# Fitting a nanobody to the surface of MsrB

How does a binder hold a surface where charged groups sit beside greasy ones? On the methionine sulfoxide reductase MsrB, this site mixes acidic side chains and an arginine with leucine, valine and proline-rich loops. Covering the nonpolar parts is generally favorable, but any polar group that gets buried needs a partner to replace the water it loses.

The target sequence: MGGEKVVKTEAEWRAQLTPEQYRVTREHGTERACTGAYWNTKDNGVYVCVCCDQPLFDSLSKFDSGTGWPSFAEPVADEHVSTRTDRSHFMVRTEILCSRCDAHLGHVFPDGPPPHGLRYCLNSVALKLVPRSEPGQKK

The starting nanobody: QVQLVESGGGLVQAGGSLRLSCAASGFAVSSVASYWYRQAPGKEREWVAAITSKTGITEYADSVKGRFTISRDNAKNTVYLQMNSLKPEDTAVYYCYVLLHDDYWGQGTQVTVSA

Predicted starting complex, target first:
Amino acid sequence: MGGEKVVKTEAEWRAQLTPEQYRVTREHGTERACTGAYWNTKDNGVYVCVCCDQPLFDSLSKFDSGTGWPSFAEPVADEHVSTRTDRSHFMVRTEILCSRCDAHLGHVFPDGPPPHGLRYCLNSVALKLVPRSEPGQKK
Amino acid sequence: QVQLVESGGGLVQAGGSLRLSCAASGFAVSSVASYWYRQAPGKEREWVAAITSKTGITEYADSVKGRFTISRDNAKNTVYLQMNSLKPEDTAVYYCYVLLHDDYWGQGTQVTVSA
Repeated sequence: MGGEKVVKTEAEWRAQLTPEQYRVTREHGTERACTGAYWNTKDNGVYVCVCCDQPLFDSLSKFDSGTGWPSFAEPVADEHVSTRTDRSHFMVRTEILCSRCDAHLGHVFPDGPPPHGLRYCLNSVALKLVPRSEPGQKK
Repeated sequence: QVQLVESGGGLVQAGGSLRLSCAASGFAVSSVASYWYRQAPGKEREWVAAITSKTGITEYADSVKGRFTISRDNAKNTVYLQMNSLKPEDTAVYYCYVLLHDDYWGQGTQVTVSA
């Protein structure tokens, strides 16, 4: 059990990531609404962490929230994301991170669709869409 | 210990039906999205169907849409693939697949559809 953590230095992450990917995933930034690659796409596949490729969300749970950010009703598995209380910007929100590399992904809100009522509101720049013809590590 | 065991494959005539089962152990099928893939001889493995872990929303490859149905029974910890109106081109080894900490594949079950 237990996932293998991916830990890198700031220099290693900066060498791997674009400046915007780094700002969002490593510095807890937020992309502007309606500017990310995935806020309105309907392409099929699994969204993986841009930093470490851990599968995070399936397009099947993606829905149009009207917010300008990609929104999902659930992760592919609960243990692939972790949560943390975020008290920034004079708000209390629940931050969502990649459980493998701690990349900041976005936040989860209780105003999502039934039956569970959750909306995972994420930054496109933190995600990479992998088509279904290319499943994860084939054993 | 995570394990997936497929069953229900066999030989069937075109137009027939089969129901595949994927019995899971070591995790709850309600905690992770589940998938069916298939691989015909000499071809790449291809996605067939998916079901989300919590909401139970389903999706299908175009080649099987309207004929196949993925479902699950959380009490039996089992994922199913109901295959109706089978065609010879559905002949393949069918695998269930989940993506937990690692990729987990079942051993596969052979489906052969005769003309």

Residues are numbered sequentially along each chain, not by an antibody scheme. All structures and outcomes here are computed, and none is measured in a laboratory. Each design makes substitutions in the nanobody and is compared with the parent, the best design so far.

## CDR2 and the surface around Leu60 and Glu74

The first design changes Ala50 to Met. The alanine only grazes target Leu60 and Arg132. This design ranks lower than the parent, and the model cannot place it with confidence. There may be too little room for a long side chain.

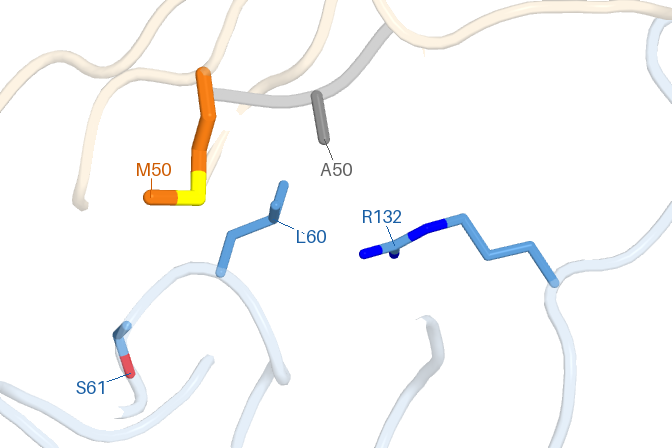
Ala50 to Met near target Leu60, Ser61 and Arg132, with the old side chain in gray, the new one in orange and target residues in blue. Dashes in these pictures mark polar contacts in a single prediction; the description keeps to bonds found in a majority of the models.

Next comes Thr55 to Lys. The threonine hydrogen-bonds to target Glu74 through both backbone and side chain, and rests against target Pro115. The result ranks worse, with no reliable bound structure. A positive charge near a glutamate looks attractive, but lysine may be unable to replace the short hydroxyl contact.

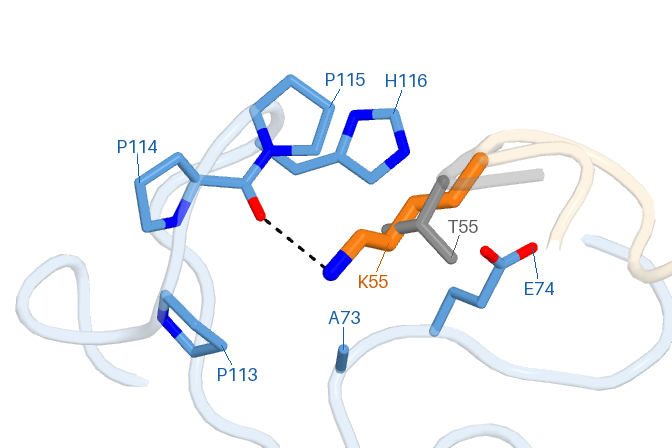
Thr55 to Lys, with target Glu74 and Pro113 through His116.

## The CDR1 backbone and the tip of CDR3

One design pairs Ala33 to Thr with His101 to Phe. Ala33 shares a backbone hydrogen bond with target Val76, while His101 lies against target Gly2 and Gly3. The pair ranks higher and becomes the parent. Thr33 keeps the backbone bond, Phe101 extends its reach to target Met1, Glu79 and His80, and binder Ser31 gains a backbone bond to target Asp78. Broader packing may help, though neither substitution can be credited alone.

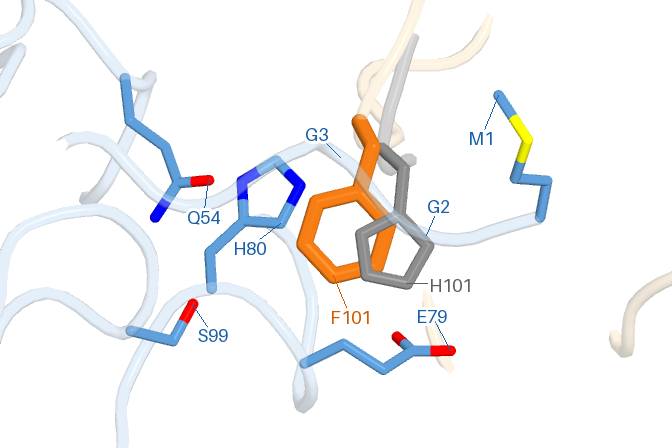
His101 to Phe, with target Met1, Gly2, Gly3, Glu79 and His80.

## Facing target Asp58

Tyr35 to Arg arrives together with Leu100 to Met. The tyrosine hydrogen-bonds to target Asp58, and the leucine's backbone to target His80. The combination ranks far lower and yields no trustworthy pose. Arginine could in principle pair with the aspartate, but either substitution might be responsible for the drop.

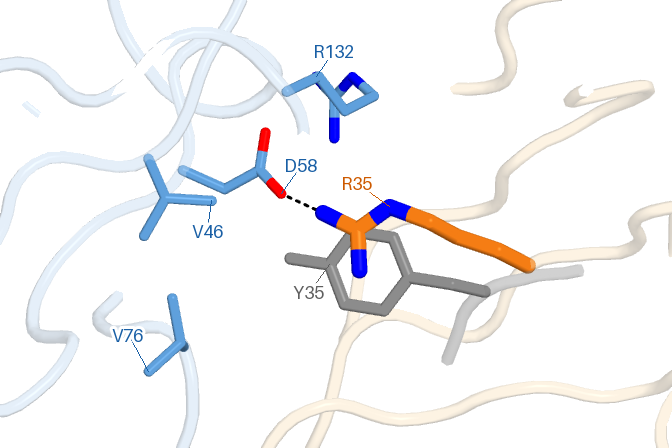
Tyr35 to Arg, with target Val46, Asp58, Val76 and Arg132.

Tyr35 to Asn, on its own, replaces that same partner of target Asp58. It ranks far worse, and its placement is uncertain. Asparagine can donate a hydrogen bond, but it is probably too short to do so where the tyrosine's hydroxyl sits.

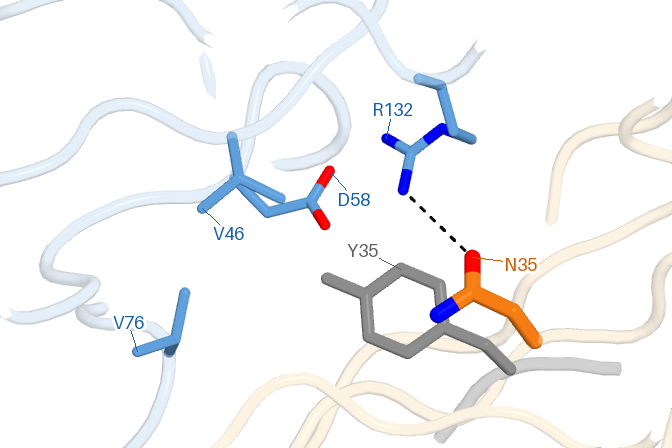
Tyr35 to Asn, with target Asp58 and nearby Val46, Val76 and Arg132.

Another design combines Tyr35 to Lys with Tyr104 to Trp. Tyr35 has its bond to target Asp58, whereas Tyr104 makes no consistent contact. The design ranks far below the parent, without a dependable complex. Lysine's flexible charge may be a poor stand-in for a hydroxyl on a rigid ring, although the tryptophan could also contribute.

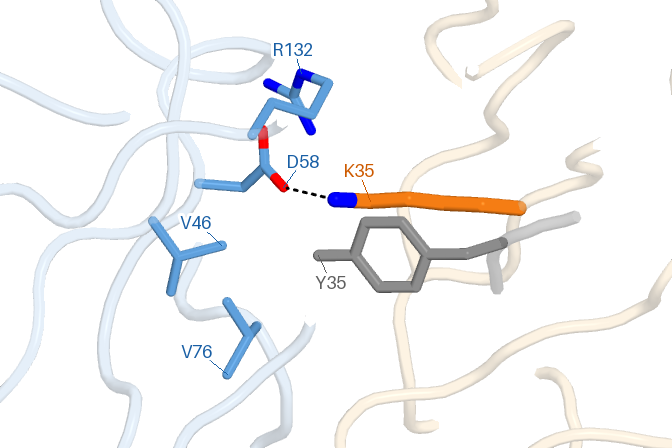
Tyr35 to Lys among target Val46, Asp58, Val76 and Arg132.

## The Leu60 patch and the acidic loop

Thr52 to Arg and Glu59 to Pro are made together. Both original residues touch target Leu60; Thr52 also meets target Glu74, and Glu59 hydrogen-bonds to target Asn44. This design ranks lower, and no convincing pose emerges. Arginine might crowd the patch, while proline removes a polar side chain and constrains the backbone.

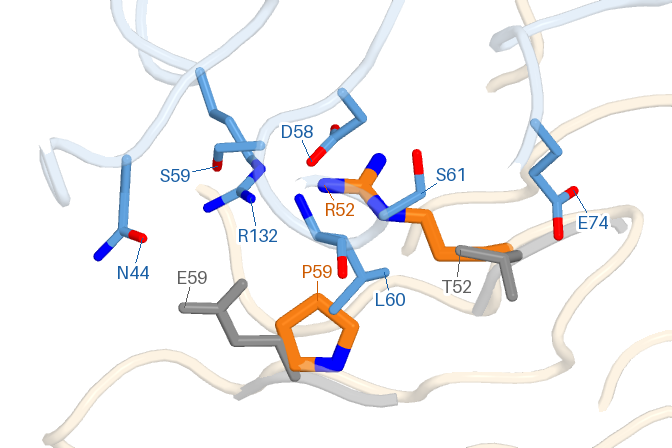
Thr52 to Arg and Glu59 to Pro, laid onto the parent's pose near target Asn44, Leu60, Glu74 and Arg132.

In CDR1, the next substitution is Ser31 to Thr, where the serine's backbone bonds to that of target Asp78. It ranks better and is carried forward. Threonine keeps the bond and also nestles against the aspartate, suggesting that its extra methyl group adds contact without disturbing the loop.

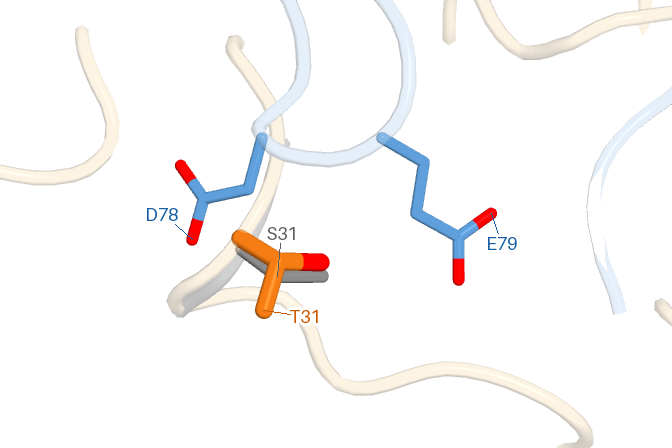
Ser31 to Thr beside target Asp78 and Glu79.

## Polar contacts with Glu74, Asp58 and Arg132

Thr55 to Leu puts a hydrocarbon where threonine bonds to target Glu74 and touches target Pro115. The ranking is far worse, and the model finds no firm placement. Losing the hydroxyl with too little in return is a plausible cause.

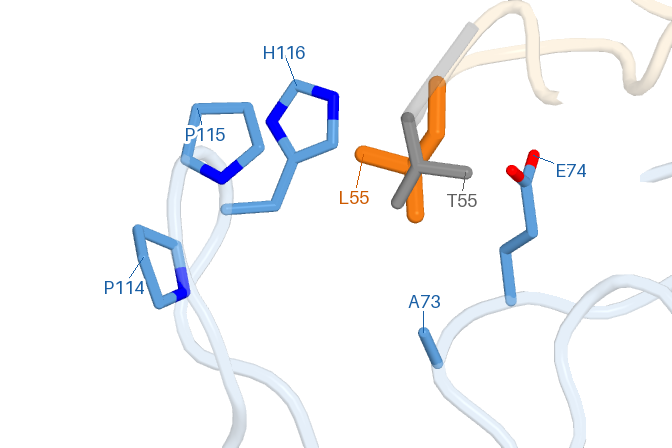
Thr55 to Leu, with target Glu74, Pro114, Pro115 and His116.

Tyr35 to Leu is then coupled with Thr58 to Ile. Tyr35 bonds to target Asp58, and the binder's Thr58 just brushes target Leu60. Together they rank far lower, leaving the bound structure unresolved. Leucine offers the aspartate no hydrogen bond, a likely cost, but the isoleucine's share is unknown.

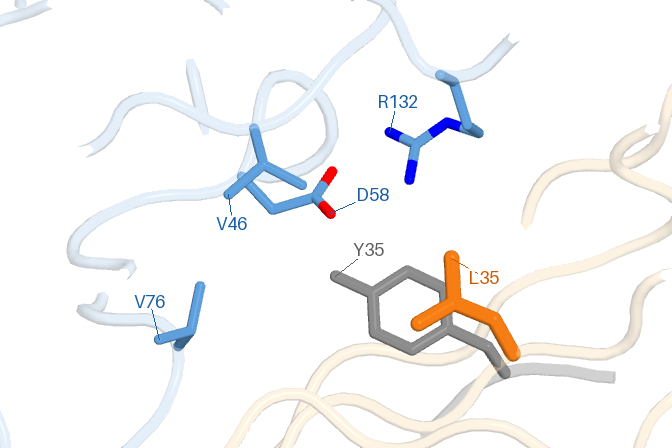
Tyr35 to Leu, facing target Val46, Asp58, Val76 and Arg132.

With Glu59 to Trp, a large ring replaces a glutamate that leans on target Leu60 and forms a salt bridge with target Arg132. This ranks far worse, with no credible pose. Tryptophan cannot supply the negative charge and may be too bulky as well.

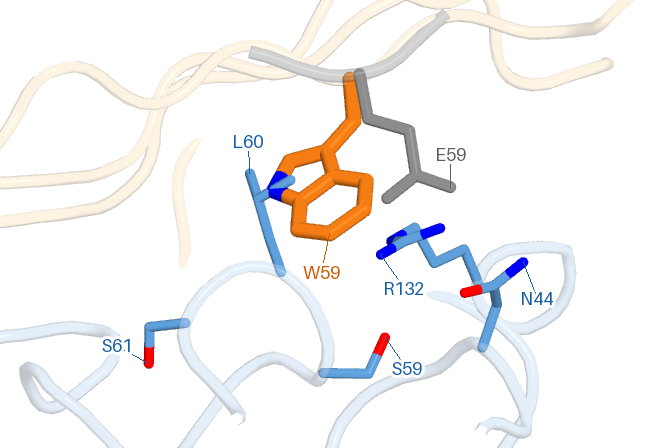
Glu59 to Trp, laid onto the parent's pose near target Asn44, Leu60 and Arg132.

## The nonpolar patch under CDR3

Leu99 to Met alters a side chain that sits against target Val46, Pro55 and Val76. The design ranks higher and takes over as parent. Methionine touches the same residues, and binder Glu59 now lies near the like-charged target Asp58, so the contacts do not explain the gain. An unbranched chain may simply fit more comfortably.

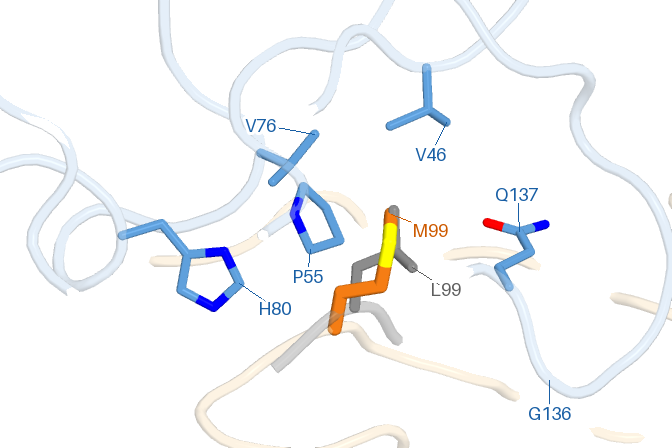
Leu99 to Met, with target Val46, Pro55 and Val76.

## The proline-rich loop and the target's two ends

Thr55 to Leu is tried on this new parent, where threonine still bonds to target Glu74 and contacts target Pro115. It ranks lower. Leucine keeps the backbone bond and touches target Pro115 and His116, but the side-chain hydrogen bond is gone. That loss seems to outweigh both the added packing and the easing of the close approach between binder Glu59 and target Asp58.

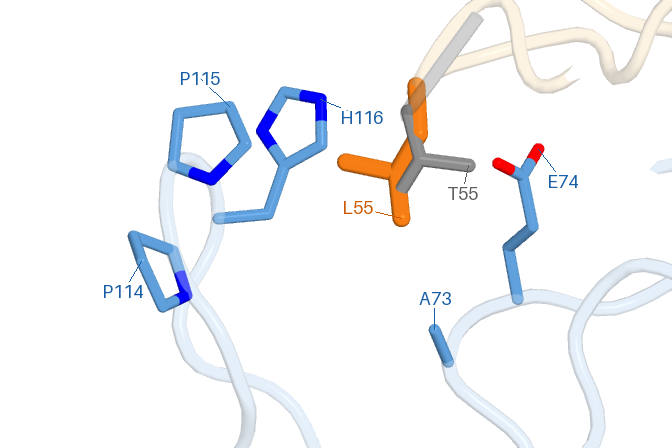
Thr55 to Leu between target Glu74 and the Pro114 to His116 stretch.

The following design joins Thr55 to Tyr with Asp103 to Tyr. Thr55 has the same contacts with target Glu74 and Pro115, while Asp103 hardly reaches target Gly136 and Gln137. This pair ranks better and is the new parent.

Tyr55 keeps the backbone bond to target Glu74, spreads across target Ala73 and Pro113 through His116, and hydrogen-bonds to the Pro113 backbone. Tyr103 settles against target Pro55, Gly136 and Gln137. Binder Lys54 and Trp105 gain hydrogen bonds to target His116 and Gly136, respectively, and binder Glu59 no longer crowds target Asp58. Tyrosine may repay the lost threonine bond in a way lysine and leucine cannot, but the gain belongs to the pair.

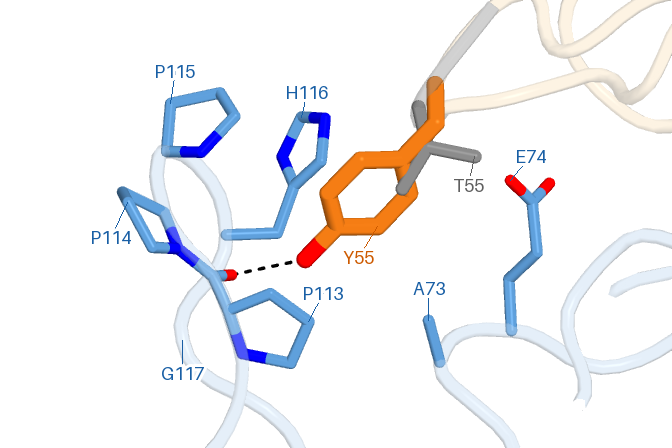
Thr55 to Tyr, with target Ala73, Glu74 and Pro113 through Gly117.

Ile57 to Val accompanies Phe101 to Tyr. The isoleucine contacts target Leu60, and the phenylalanine covers target Gly2 and Gly3. The ranking is essentially unchanged, so the parent stays. Val57 still meets Leu60, while Tyr101 only skims the target's N-terminus, Glu79 and His80. Both positions may tolerate conservative changes, unless the effects cancel.

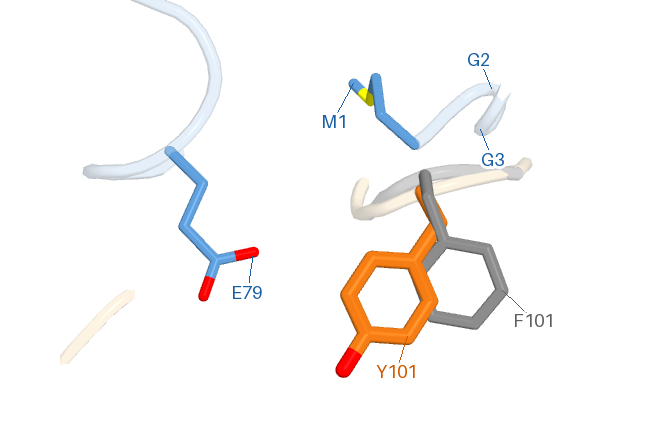
Phe101 to Tyr near target Met1, Gly2, Gly3 and Glu79.

Tyr35 to Phe is combined with Tyr103 to Val. Tyr35 bonds to target Asp58, and Tyr103 lies on target Pro55, Gly136 and Gln137. This design ranks far lower. Phe35, lacking the hydroxyl, makes only glancing contact with target Val46, Asp58 and Arg132, and Val103 no longer reaches Pro55. The missing hydrogen bond fits the other results at position 35, though the lost packing may matter too.

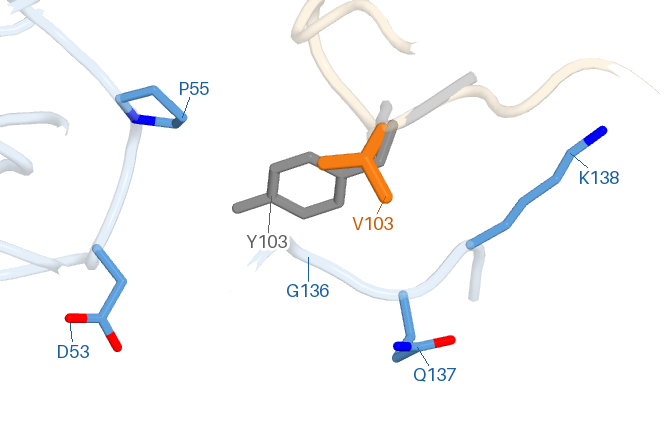
Tyr103 to Val, with target Pro55, Gly136 and Gln137.

## What MsrB wants from a binder

The best design carries Ser31 to Thr, Ala33 to Thr, Thr55 to Tyr, Leu99 to Met, His101 to Phe and Asp103 to Tyr. It ranks far higher than the starting nanobody, and its predicted interface is confident.

Its sequence: QVQLVESGGGLVQAGGSLRLSCAASGFAVSTVTSYWYRQAPGKEREWVAAITSKYGITEYADSVKGRFTISRDNAKNTVYLQMNSLKPEDTAVYYCYVMLFDYYWGQGTQVTVSA

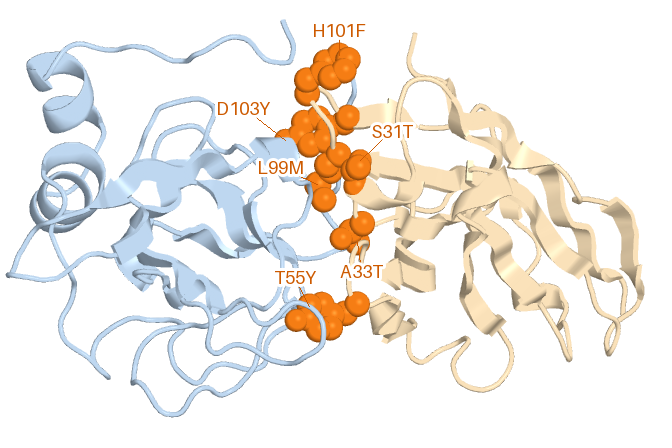
The final complex, with the target in pale blue, the binder in pale orange and side chains that differ from the start as orange spheres.

The predictions favor keeping the binder's polar anchors. Tyr35 presents a hydroxyl to target Asp58, and every design that replaces it ranks far worse. Glu59 pairs with target Arg132 and Asn44. Binder residues 52 to 55 gather around target Glu74, and the backbones of Thr31 and Thr33 bond to target Asp78 and Val76.

Around these anchors, the predictions favor close packing: threonine at 31, methionine at 99 against target Val46 and Pro55, and an aromatic ring at 101 over the target's N-terminus. Tyrosines at 55 and 103, favored as a pair, cover the proline-rich loop and the Gly136 region, while framework residues Tyr37, Trp47 and Trp105 hold target Arg132 and Pro135.

They disfavor methionine at 50, lysine or leucine at 55, tryptophan at 59, and arginine at 52 together with proline at 59. Adding a positive charge near a target acid brings no predicted gain in any design that does so.